# Chemistry at a Mixed Protein Surface: An Fv Against a Phage SWIM-Type Domain

Some binding sites are greasy and some are charged. This one is both: aromatic side chains sit among acidic ones, next to loops that expose their backbone. A binder has to bury the rings without stranding the charges, and each replacement below tests one part of that bargain.

The target is a SWIM-type domain-containing protein from Caudoviricetes, the tailed bacteriophages; the sequence shown may be only one domain of it. The binder is an antibody Fv, made of a heavy chain (VH) and a light chain (VL). Structures and outcomes alike are computed: the binding calls come from scoring the interfaces of predicted models, not from measurement. Whether any of these designs really binds is unknown.

Target sequence: MMQHSTDYNSTYGALGMGDRFQTTQHGKVVTVAWTEGSVDGSLTYVREADGTLATVPTYGRVHVTERAPRCGCGRRFENCEHECEWPEELEDLFMV

Starting design: VH: EVQLQESGPSLVKPSQTLSLTCSVTGDSITSNLWSWIRKFPGNKLEYMGYIFFDGNTNYHPSLKSRISITRDTSKNQYYLQLNSVTTEDTATYYCASDNGSVWGAGTTVTVSS VL: DIVLTQSPATLSVTPGDSVSLSCRASQSIGRNLHWYQQKSHESPRLLIKYARVRLSGIPSRFSGSGSGTDFTLSINSVETEDFGMYFCQQVYSNNKTFGGGTKLEIK

Structure prediction before any mutation:
Amino acid sequence: MMQHSTDYNSTYGALGMGDRFQTTQHGKVVTVAWTEGSVDGSLTYVREADGTLATVPTYGRVHVTERAPRCGCGRRFENCEHECEWPEELEDLFMV
Amino acid sequence: EVQLQESGPSLVKPSQTLSLTCSVTGDSITSNLWSWIRKFPGNKLEYMGYIFFDGNTNYHPSLKSRISITRDTSKNQYYLQLNSVTTEDTATYYCASDNGSVWGAGTTVTVSS
Amino acid sequence: DIVLTQSPATLSVTPGDSVSLSCRASQSIGRNLHWYQQKSHESPRLLIKYARVRLSGIPSRFSGSGSGTDFTLSINSVETEDFGMYFCQQVYSNNKTFGGGTKLEIK
């Protein structure tokens, strides 16, 4: 049985580039390279930093262990309209 | 090294169905999203649609009534089917990975009587 | 649908010139814009992701800038190998629309 912690603090649909998450306590911590939603919003497609691809339910629960840094406007860097420098830790993810 | 190769007819008659195959080597087709893009005479590109890891698809709205993208994971191939073609469908057709980093060489299809 | 308008349609230059190619989106798309080069008889080549991130192997003379609705691809000191078509592509929506292209040609 995979133990689902009361620490599940997010969903697959809320993940974005640079977020780190796990689905079980002591499980693999995964770094997100990118996500894309299905047209009807029921599924999320996730590319992990190691190149792995997954199809997951948008509302499926995960534990985010570390959120990606944000632009000063509070948005993810890919959605920011300000002249923000990209953090070094995100640079490699653009190549995935 | 991931490689993509388009194959299919170079000439299709109006009202027929255009069918193309993209053969993928160096990666599993379940490891990526895969696209079809075409370039018209006059150097205009159109993103036609793509197929997700699970086989679901997204199509350009202008093509939605006539397009089908499918795959065969055992052959490591994905396919384009475009119904009811007209001369306006004459183009070079490319298969590509979703992130745009790998493209096939392209195959030119002429729709003519 | 998101429309991308590229200008100019054709840009005639001499090798060594520095140029800027424009892409304007019909709505704000953040930085969700990619730039491609396509030379004659070749497949498109991805140059820039997310408005400004140059891919590995792309010469440093290429750079991208902009966000929201206005985007620029700059080429500092054009080389003879740079002539060809340049396309922007939005990746904000699932339709992933291309712009109409700019032809960079030798004067």

Residues are numbered sequentially along each chain as shown, not by an antibody numbering scheme.

In the starting model, VH lies over target strands carrying W34, E36, Y45 and R47. VL covers the loop from E78 to W86 and reaches the helical residues F94 and M95. Each candidate changes the running best, which at first is the starting design.

## VH S31A

S31 sits in CDR-H1, where its backbone hydrogen-bonds to target R47. The replacement, alanine, removes the side chain's hydroxyl and keeps the backbone.

Predicted affinity decreases, so the starting design remains the running best. The model does not place A31 with confidence, so its contacts cannot be read. Alanine could still make a backbone hydrogen bond, and the contacts alone don't explain the drop.

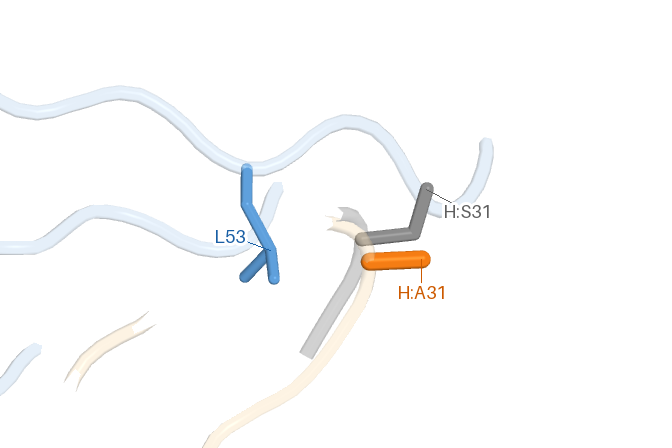
VH S31A, with the old side chain in gray, the new one in orange and target residue L53 in blue. Dashes in these pictures mark polar contacts in a single prediction; the text follows the consensus of the predictions, so the two can differ.

## VH Y50F with VL G30S

This candidate carries two replacements. In CDR-H2, VH Y50 hydrogen-bonds to target E36 and packs against it; phenylalanine keeps the ring but drops the hydroxyl. In CDR-L1, VL G30 lies at the edge of the E78 to E81 loop with only slight contact, and serine adds a small polar side chain.

Computed binding goes down sharply, and the running best is unchanged. Neither new residue has a reliable position in the model. Losing a polar partner for acidic E36 may contribute, but the two replacements arrive together and the blame cannot be divided.

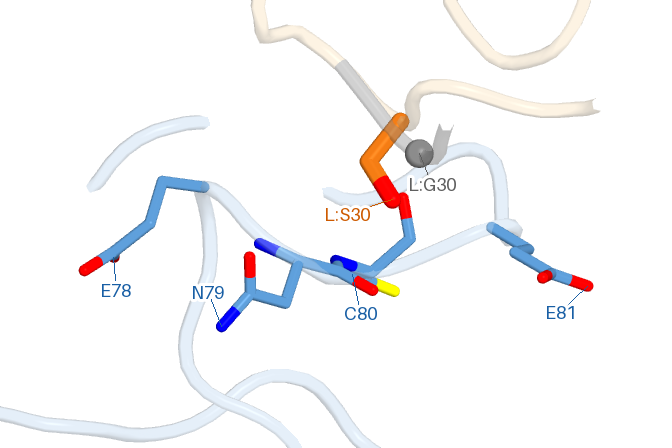
VL G30S beside target residues E78, N79, C80 and E81.

## VL R31H

R31, in CDR-L1, is a busy residue. Its backbone pairs with the backbone of target E78, while its side chain packs on E78 and W86 and hydrogen-bonds to the backbone of C80, H82 and C84. Histidine is shorter and less reliably charged.

The predicted affinity falls, and the starting design stays in place. H31 has no dependable placement, so the model shows no replacement for arginine's network. A likely reason is that histidine is too short to serve so many partners at once.

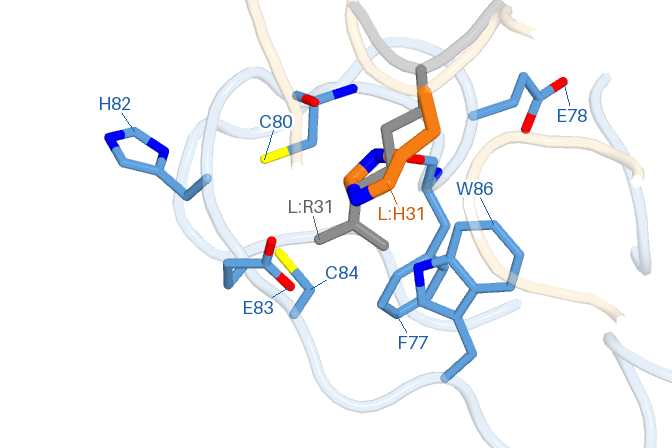
VL R31H among target residues F77, E78, C80, H82, E83, C84 and W86.

## VH F52Y

F52 is in CDR-H2 and packs on target Y45. Tyrosine keeps the aromatic ring and adds a hydroxyl.

Here computed binding goes up, and F52Y is carried forward in the new running best. Y52 still packs on Y45, and it now also packs on E36 and hydrogen-bonds to it. Elsewhere, VL R31 loses its hydrogen bond to the backbone of C80. The gain probably reflects a ring that keeps its aromatic neighbor while offering an acidic one a polar group.

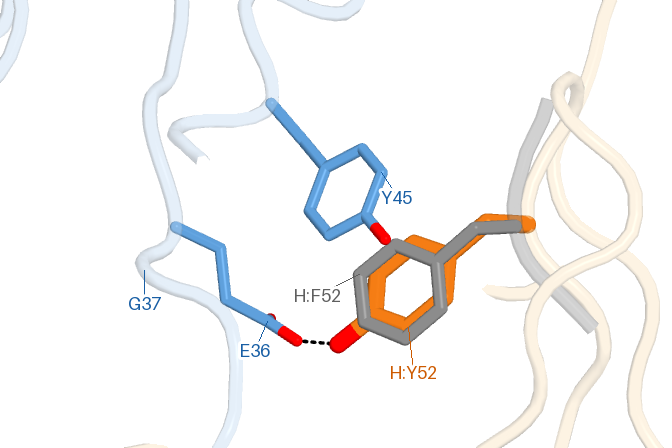
VH F52Y near target residues E36, G37 and Y45.

## VL R31Q

Back to R31, now in the F52Y background. Its backbone still pairs with E78, and its side chain packs on E78, C84 and W86 and hydrogen-bonds to the backbone of H82 and C84. Glutamine can hydrogen-bond too, but it is shorter and carries no charge.

Predicted affinity decreases, leaving the running best as it was. Q31 cannot be placed confidently. As with histidine, the probable cost is arginine's combination of length and positive charge; being polar does not seem to be enough.

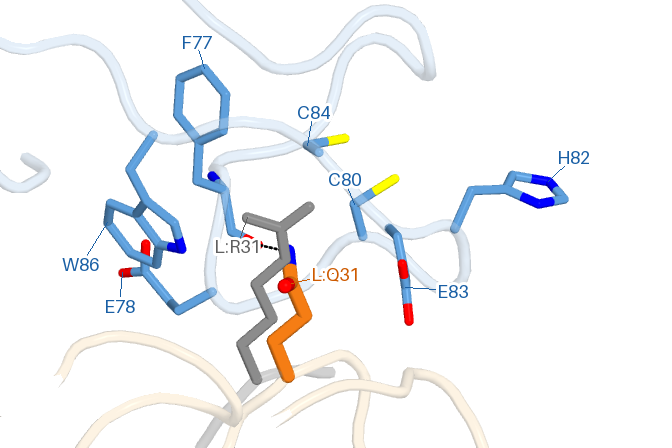
VL R31Q with target residues F77, E78, C80, H82, E83, C84 and W86.

## VL R52S

R52 belongs to CDR-L2. In the running best it packs on target W86. Serine is small and neutral, with little surface to offer a tryptophan.

The model predicts a large loss of affinity, and the replacement is not kept. S52 has no trustworthy pose. The simplest inference is that serine is too small to cover W86 as arginine does.

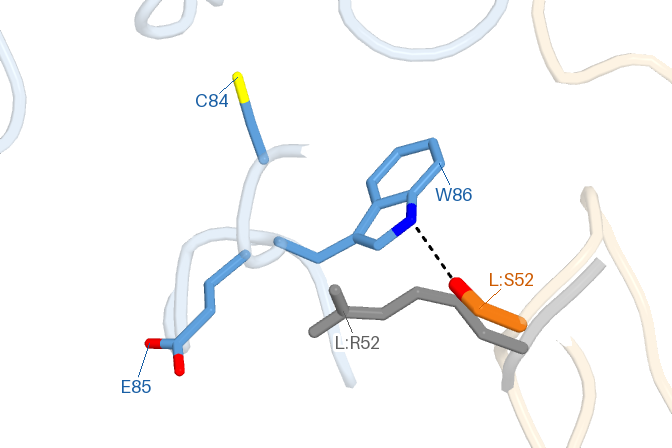
VL R52S by target residues C84, E85 and W86.

## VL L55M

L55, also in CDR-L2, only grazes target M95. Methionine is similar in size and equally nonpolar, but more flexible.

Predicted affinity holds about level, so the running best does not change. M55 grazes M95 just as leucine did, which fits a swap between two similar greasy side chains. At a distance, VH D98 loses its salt bridge with target R47 and sits near E36, a like charge, yet the overall prediction hardly moves.

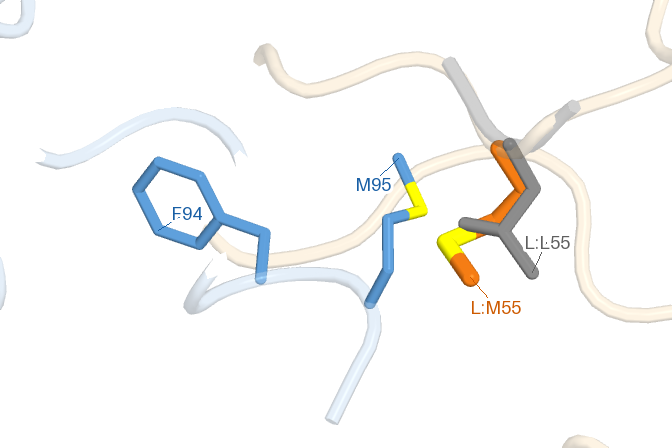
VL L55M beside target residues F94 and M95.

## VL R54W

R54 is another CDR-L2 residue, with no more than a slight touch on target M95. Tryptophan trades a long, charged side chain for a bulky aromatic one.

Computed binding goes down, and R54 stays. W54 finds no lasting contact with the target. Across the interface, VH S31 gains a backbone hydrogen bond to R47, and VH D54 exchanges its hydrogen bond to Y45 for one to T55. VH D98 again loses its R47 salt bridge, but the same shift accompanied the neutral L55M, so it is a weak explanation. The cause remains unclear.

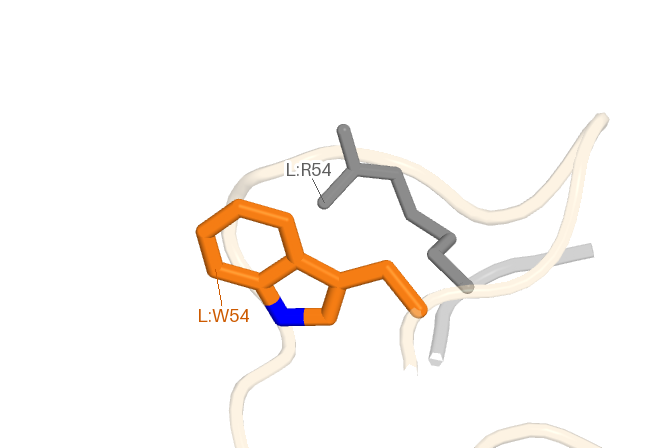
VL R54W, where no target residue lies close enough to be drawn.

## VL R31Y

A third replacement at R31 tries an aromatic ring. The arginine's contacts are those seen before R31Q: backbone pairing with E78, packing on E78, C84 and W86, and side-chain hydrogen bonds to the backbone of H82 and C84.

Predicted affinity drops heavily, and the running best keeps its arginine. Y31 has no confident position either. Tyrosine could in principle suit nearby W86, but it lacks the positive charge, and one hydroxyl is unlikely to replace arginine's several hydrogen bonds.

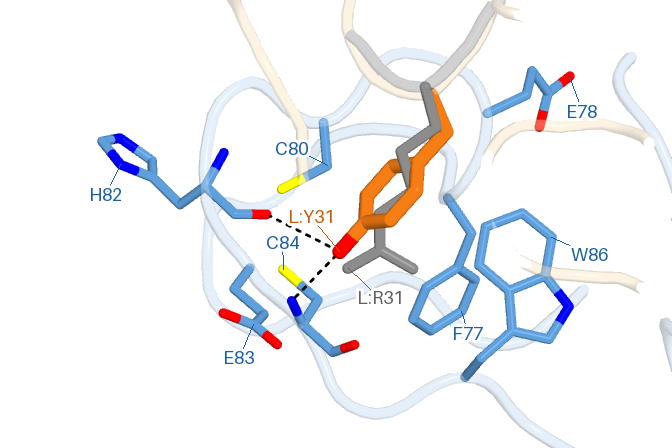
VL R31Y facing target residues F77, E78, C80, H82, E83, C84 and W86.

## VL S28R

S28, in CDR-L1, hydrogen-bonds to target E81. Arginine is much longer and brings a positive charge to this acidic residue.

Computed binding goes up, and S28R joins F52Y in the running best. R28 forms a salt bridge with E81 and packs on it. VL R31 also regains its hydrogen bond to the backbone of C80, and VL L55 now packs on M95. Opposite charges meeting at E81 are the likely source of the gain.

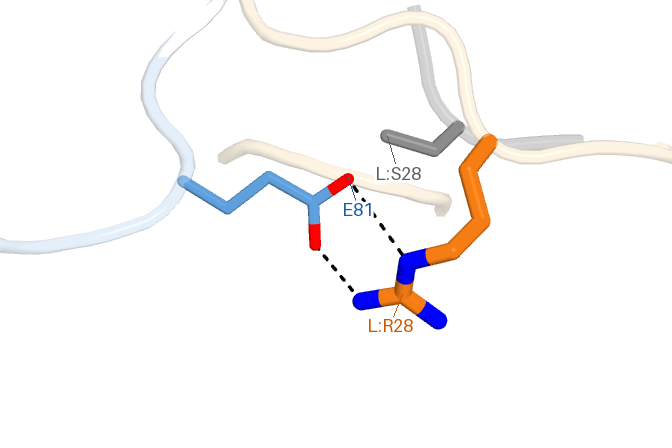
VL S28R next to target residue E81.

## VH N99F with VL N94K

Two replacements come together again. VH N99, in CDR-H3, has a marginal contact with target V96, and phenylalanine makes it large and greasy. VL N94, in CDR-L3, lightly touches E36 and G37, and lysine makes it longer and positive.

The predicted affinity increases, and both replacements are carried forward. F99 packs on W34, while K94 packs on E36 and V39 and hydrogen-bonds to the backbone of G37. Nearby, VH F53 picks up W34 and gives up A54, and VL R31 adds packing on C80. Each change suits its surroundings, aromatic against aromatic and positive near negative, but this candidate cannot say how much either one contributes.

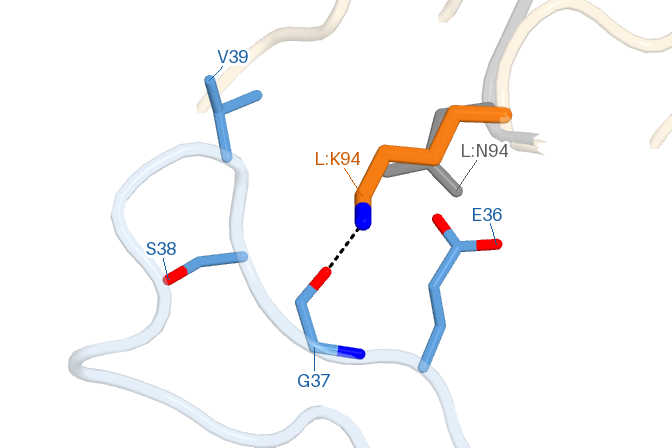
VL N94K around target residues E36, G37, S38 and V39.

## VH D54M with VH N58G

Both replacements fall in CDR-H2. D54 hydrogen-bonds to target Y45 and packs on Y45 and T55; methionine is nonpolar. N58 packs on V39, and glycine removes its side chain.

Predicted affinity decreases by a wide margin, so neither is kept. M54 merely skims T55, and G58 has no steady contact. VH S31 gains a backbone hydrogen bond to R47 and VH N56 packs on Y45, but VH Y52 shifts toward L53 and loses both its contacts with E36, and VH F53 lets go of W34. Losing D54's polar link to Y45 is a plausible cause, though N58G clouds the reading.

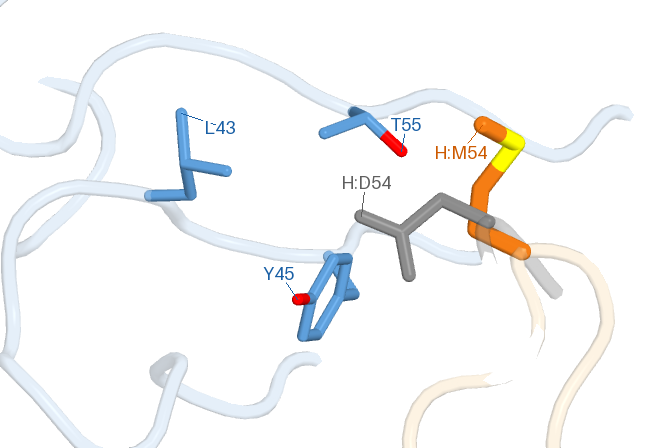
VH D54M near target residues L43, Y45 and T55.

## VH D54F

This candidate changes D54 alone. The aspartate's role is the same: a hydrogen bond to Y45, with packing on Y45 and T55. Phenylalanine offers a ring instead of a charge.

Computed binding again falls a long way, and D54 stays. F54 has only a faint contact with T55. VH Y52 once more leaves E36 for L53, and VH F53 loses W34, despite new packing of VH N56 on Y45. Since no second replacement is involved, the loss traces to position 54, where a nonpolar side chain probably cannot stand in for the aspartate's hydrogen bond.

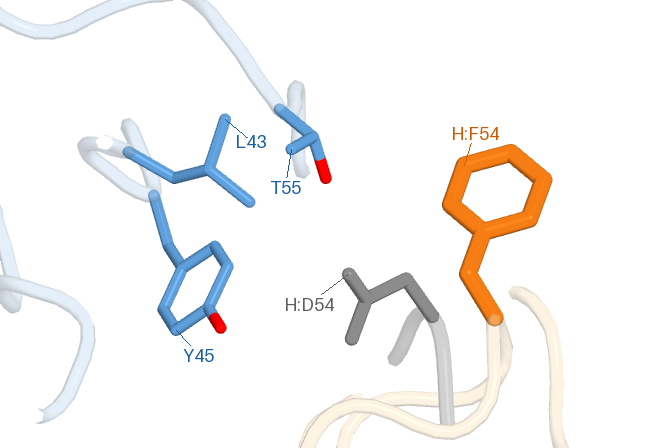
VH D54F by target residues L43, Y45 and T55.

## VH Y52R with VL S56A

VH Y52, the tyrosine gained earlier, hydrogen-bonds to target E36 and packs on E36 and Y45. Arginine would bring a positive charge to E36 but no ring. In CDR-L2, VL S56 barely reaches M95, and alanine trims off its hydroxyl.

The model predicts much weaker binding, and the running best stands. Neither new side chain is placed reliably. Loss of the aromatic ring beside Y45 may outweigh a favorable charge, although the paired S56A keeps that from being certain.

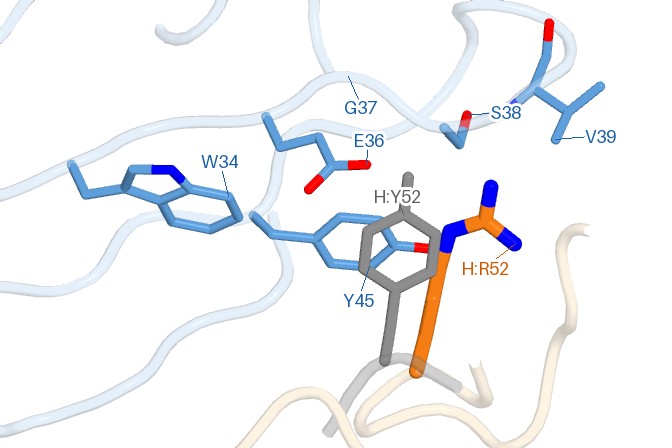
VH Y52R among target residues W34, E36, G37, S38, V39 and Y45.

## VL K94T

This replacement revisits the lysine that arrived with N99F. K94 packs on target E36 and V39 and hydrogen-bonds to the backbone of G37. Threonine is shorter and neutral.

Predicted affinity goes down, and the lysine remains. T94 keeps only a light touch on E36, and VL R31 loses its packing on C80. Lysine's length and charge appear useful here, at least compared with threonine.

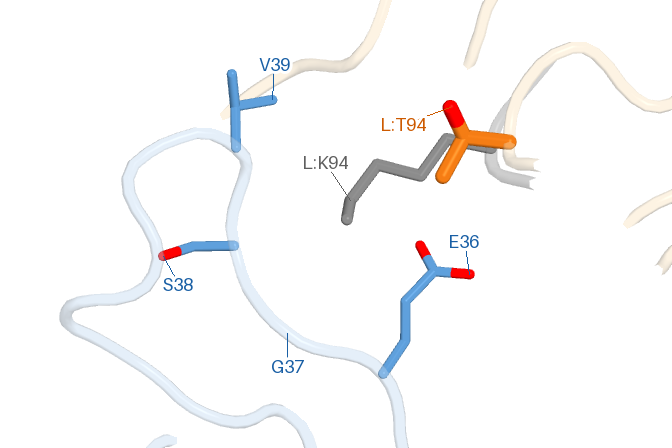
VL K94T with target residues E36, G37, S38 and V39.

## VH F53R

F53, in CDR-H2, packs on target W34, Y45 and L53. Arginine swaps this greasy ring for a long, charged chain.

Computed binding drops steeply, and F53 is retained. R53 packs on L53 and hydrogen-bonds to its backbone, but its contacts with W34 and Y45 are gone. VH L33 also loses W34, and VH Y52 trades E36 for L53 and T55. The new hydrogen bond probably doesn't repay the lost aromatic packing.

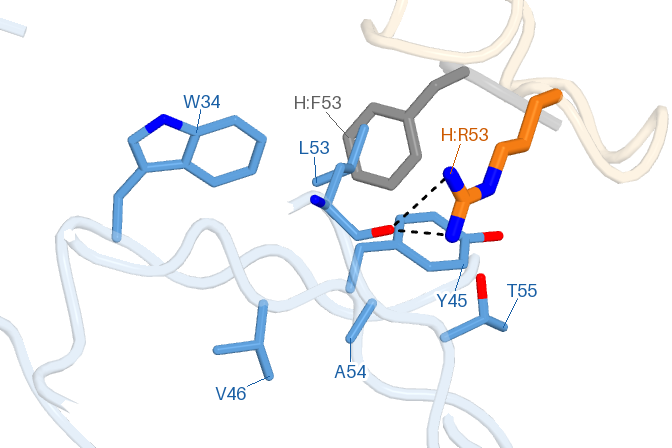
VH F53R near target residues W34, Y45, V46, L53, A54 and T55.

## The best design

The overall best combines VH F52Y and N99F with VL S28R and N94K. Its predicted affinity is far higher than the starting design's, and its modelled interface is confident.

Final design: VH: EVQLQESGPSLVKPSQTLSLTCSVTGDSITSNLWSWIRKFPGNKLEYMGYIYFDGNTNYHPSLKSRISITRDTSKNQYYLQLNSVTTEDTATYYCASDFGSVWGAGTTVTVSS VL: DIVLTQSPATLSVTPGDSVSLSCRASQRIGRNLHWYQQKSHESPRLLIKYARVRLSGIPSRFSGSGSGTDFTLSINSVETEDFGMYFCQQVYSKNKTFGGGTKLEIK

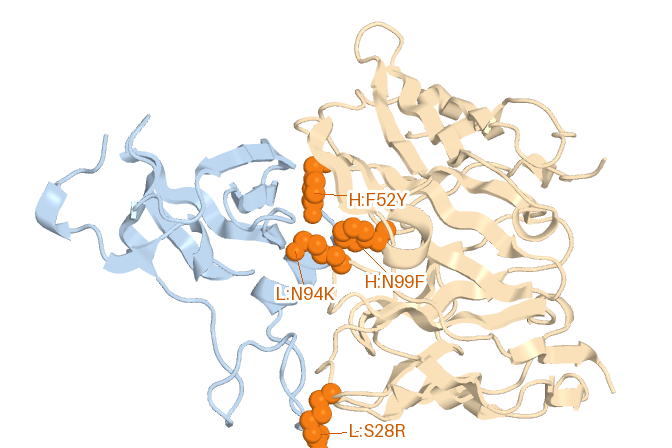
The whole final complex, with the target in pale blue, the binder in pale orange and the side chains that differ from the start as orange spheres.

## What this target wants from a binder

The predictions favor a heavy chain that brings aromatic rings to the strands. Position 52 does best with tyrosine, which serves both Y45 and E36; phenylalanine is weaker, and arginine fares badly, though it was tested alongside another change. Position 53 favors phenylalanine against W34 and Y45. Phenylalanine at 99 looks promising against W34 but was never tested alone. Between these rings, position 54 calls for aspartate: both nonpolar replacements lose its hydrogen bond to Y45 and score far worse.

On the light chain, the predictions favor long, positive side chains. Arginine at 31 outperforms histidine, glutamine and tyrosine beside the backbone-rich loop. Arginine at 52 covers W86 where serine does not, arginine at 28 pairs with E81, and lysine at 94 beats threonine near E36. Position 55 accepts leucine or methionine.

What to avoid is shortening or neutralizing those light-chain contacts, putting greasy side chains at VH 54, or giving up the ring at VH 53 for a charge. Some cautions are less settled: VH S31A and VL R54W both lower predicted affinity without a clear reason, and the poor result for VH Y50F cannot be separated from VL G30S.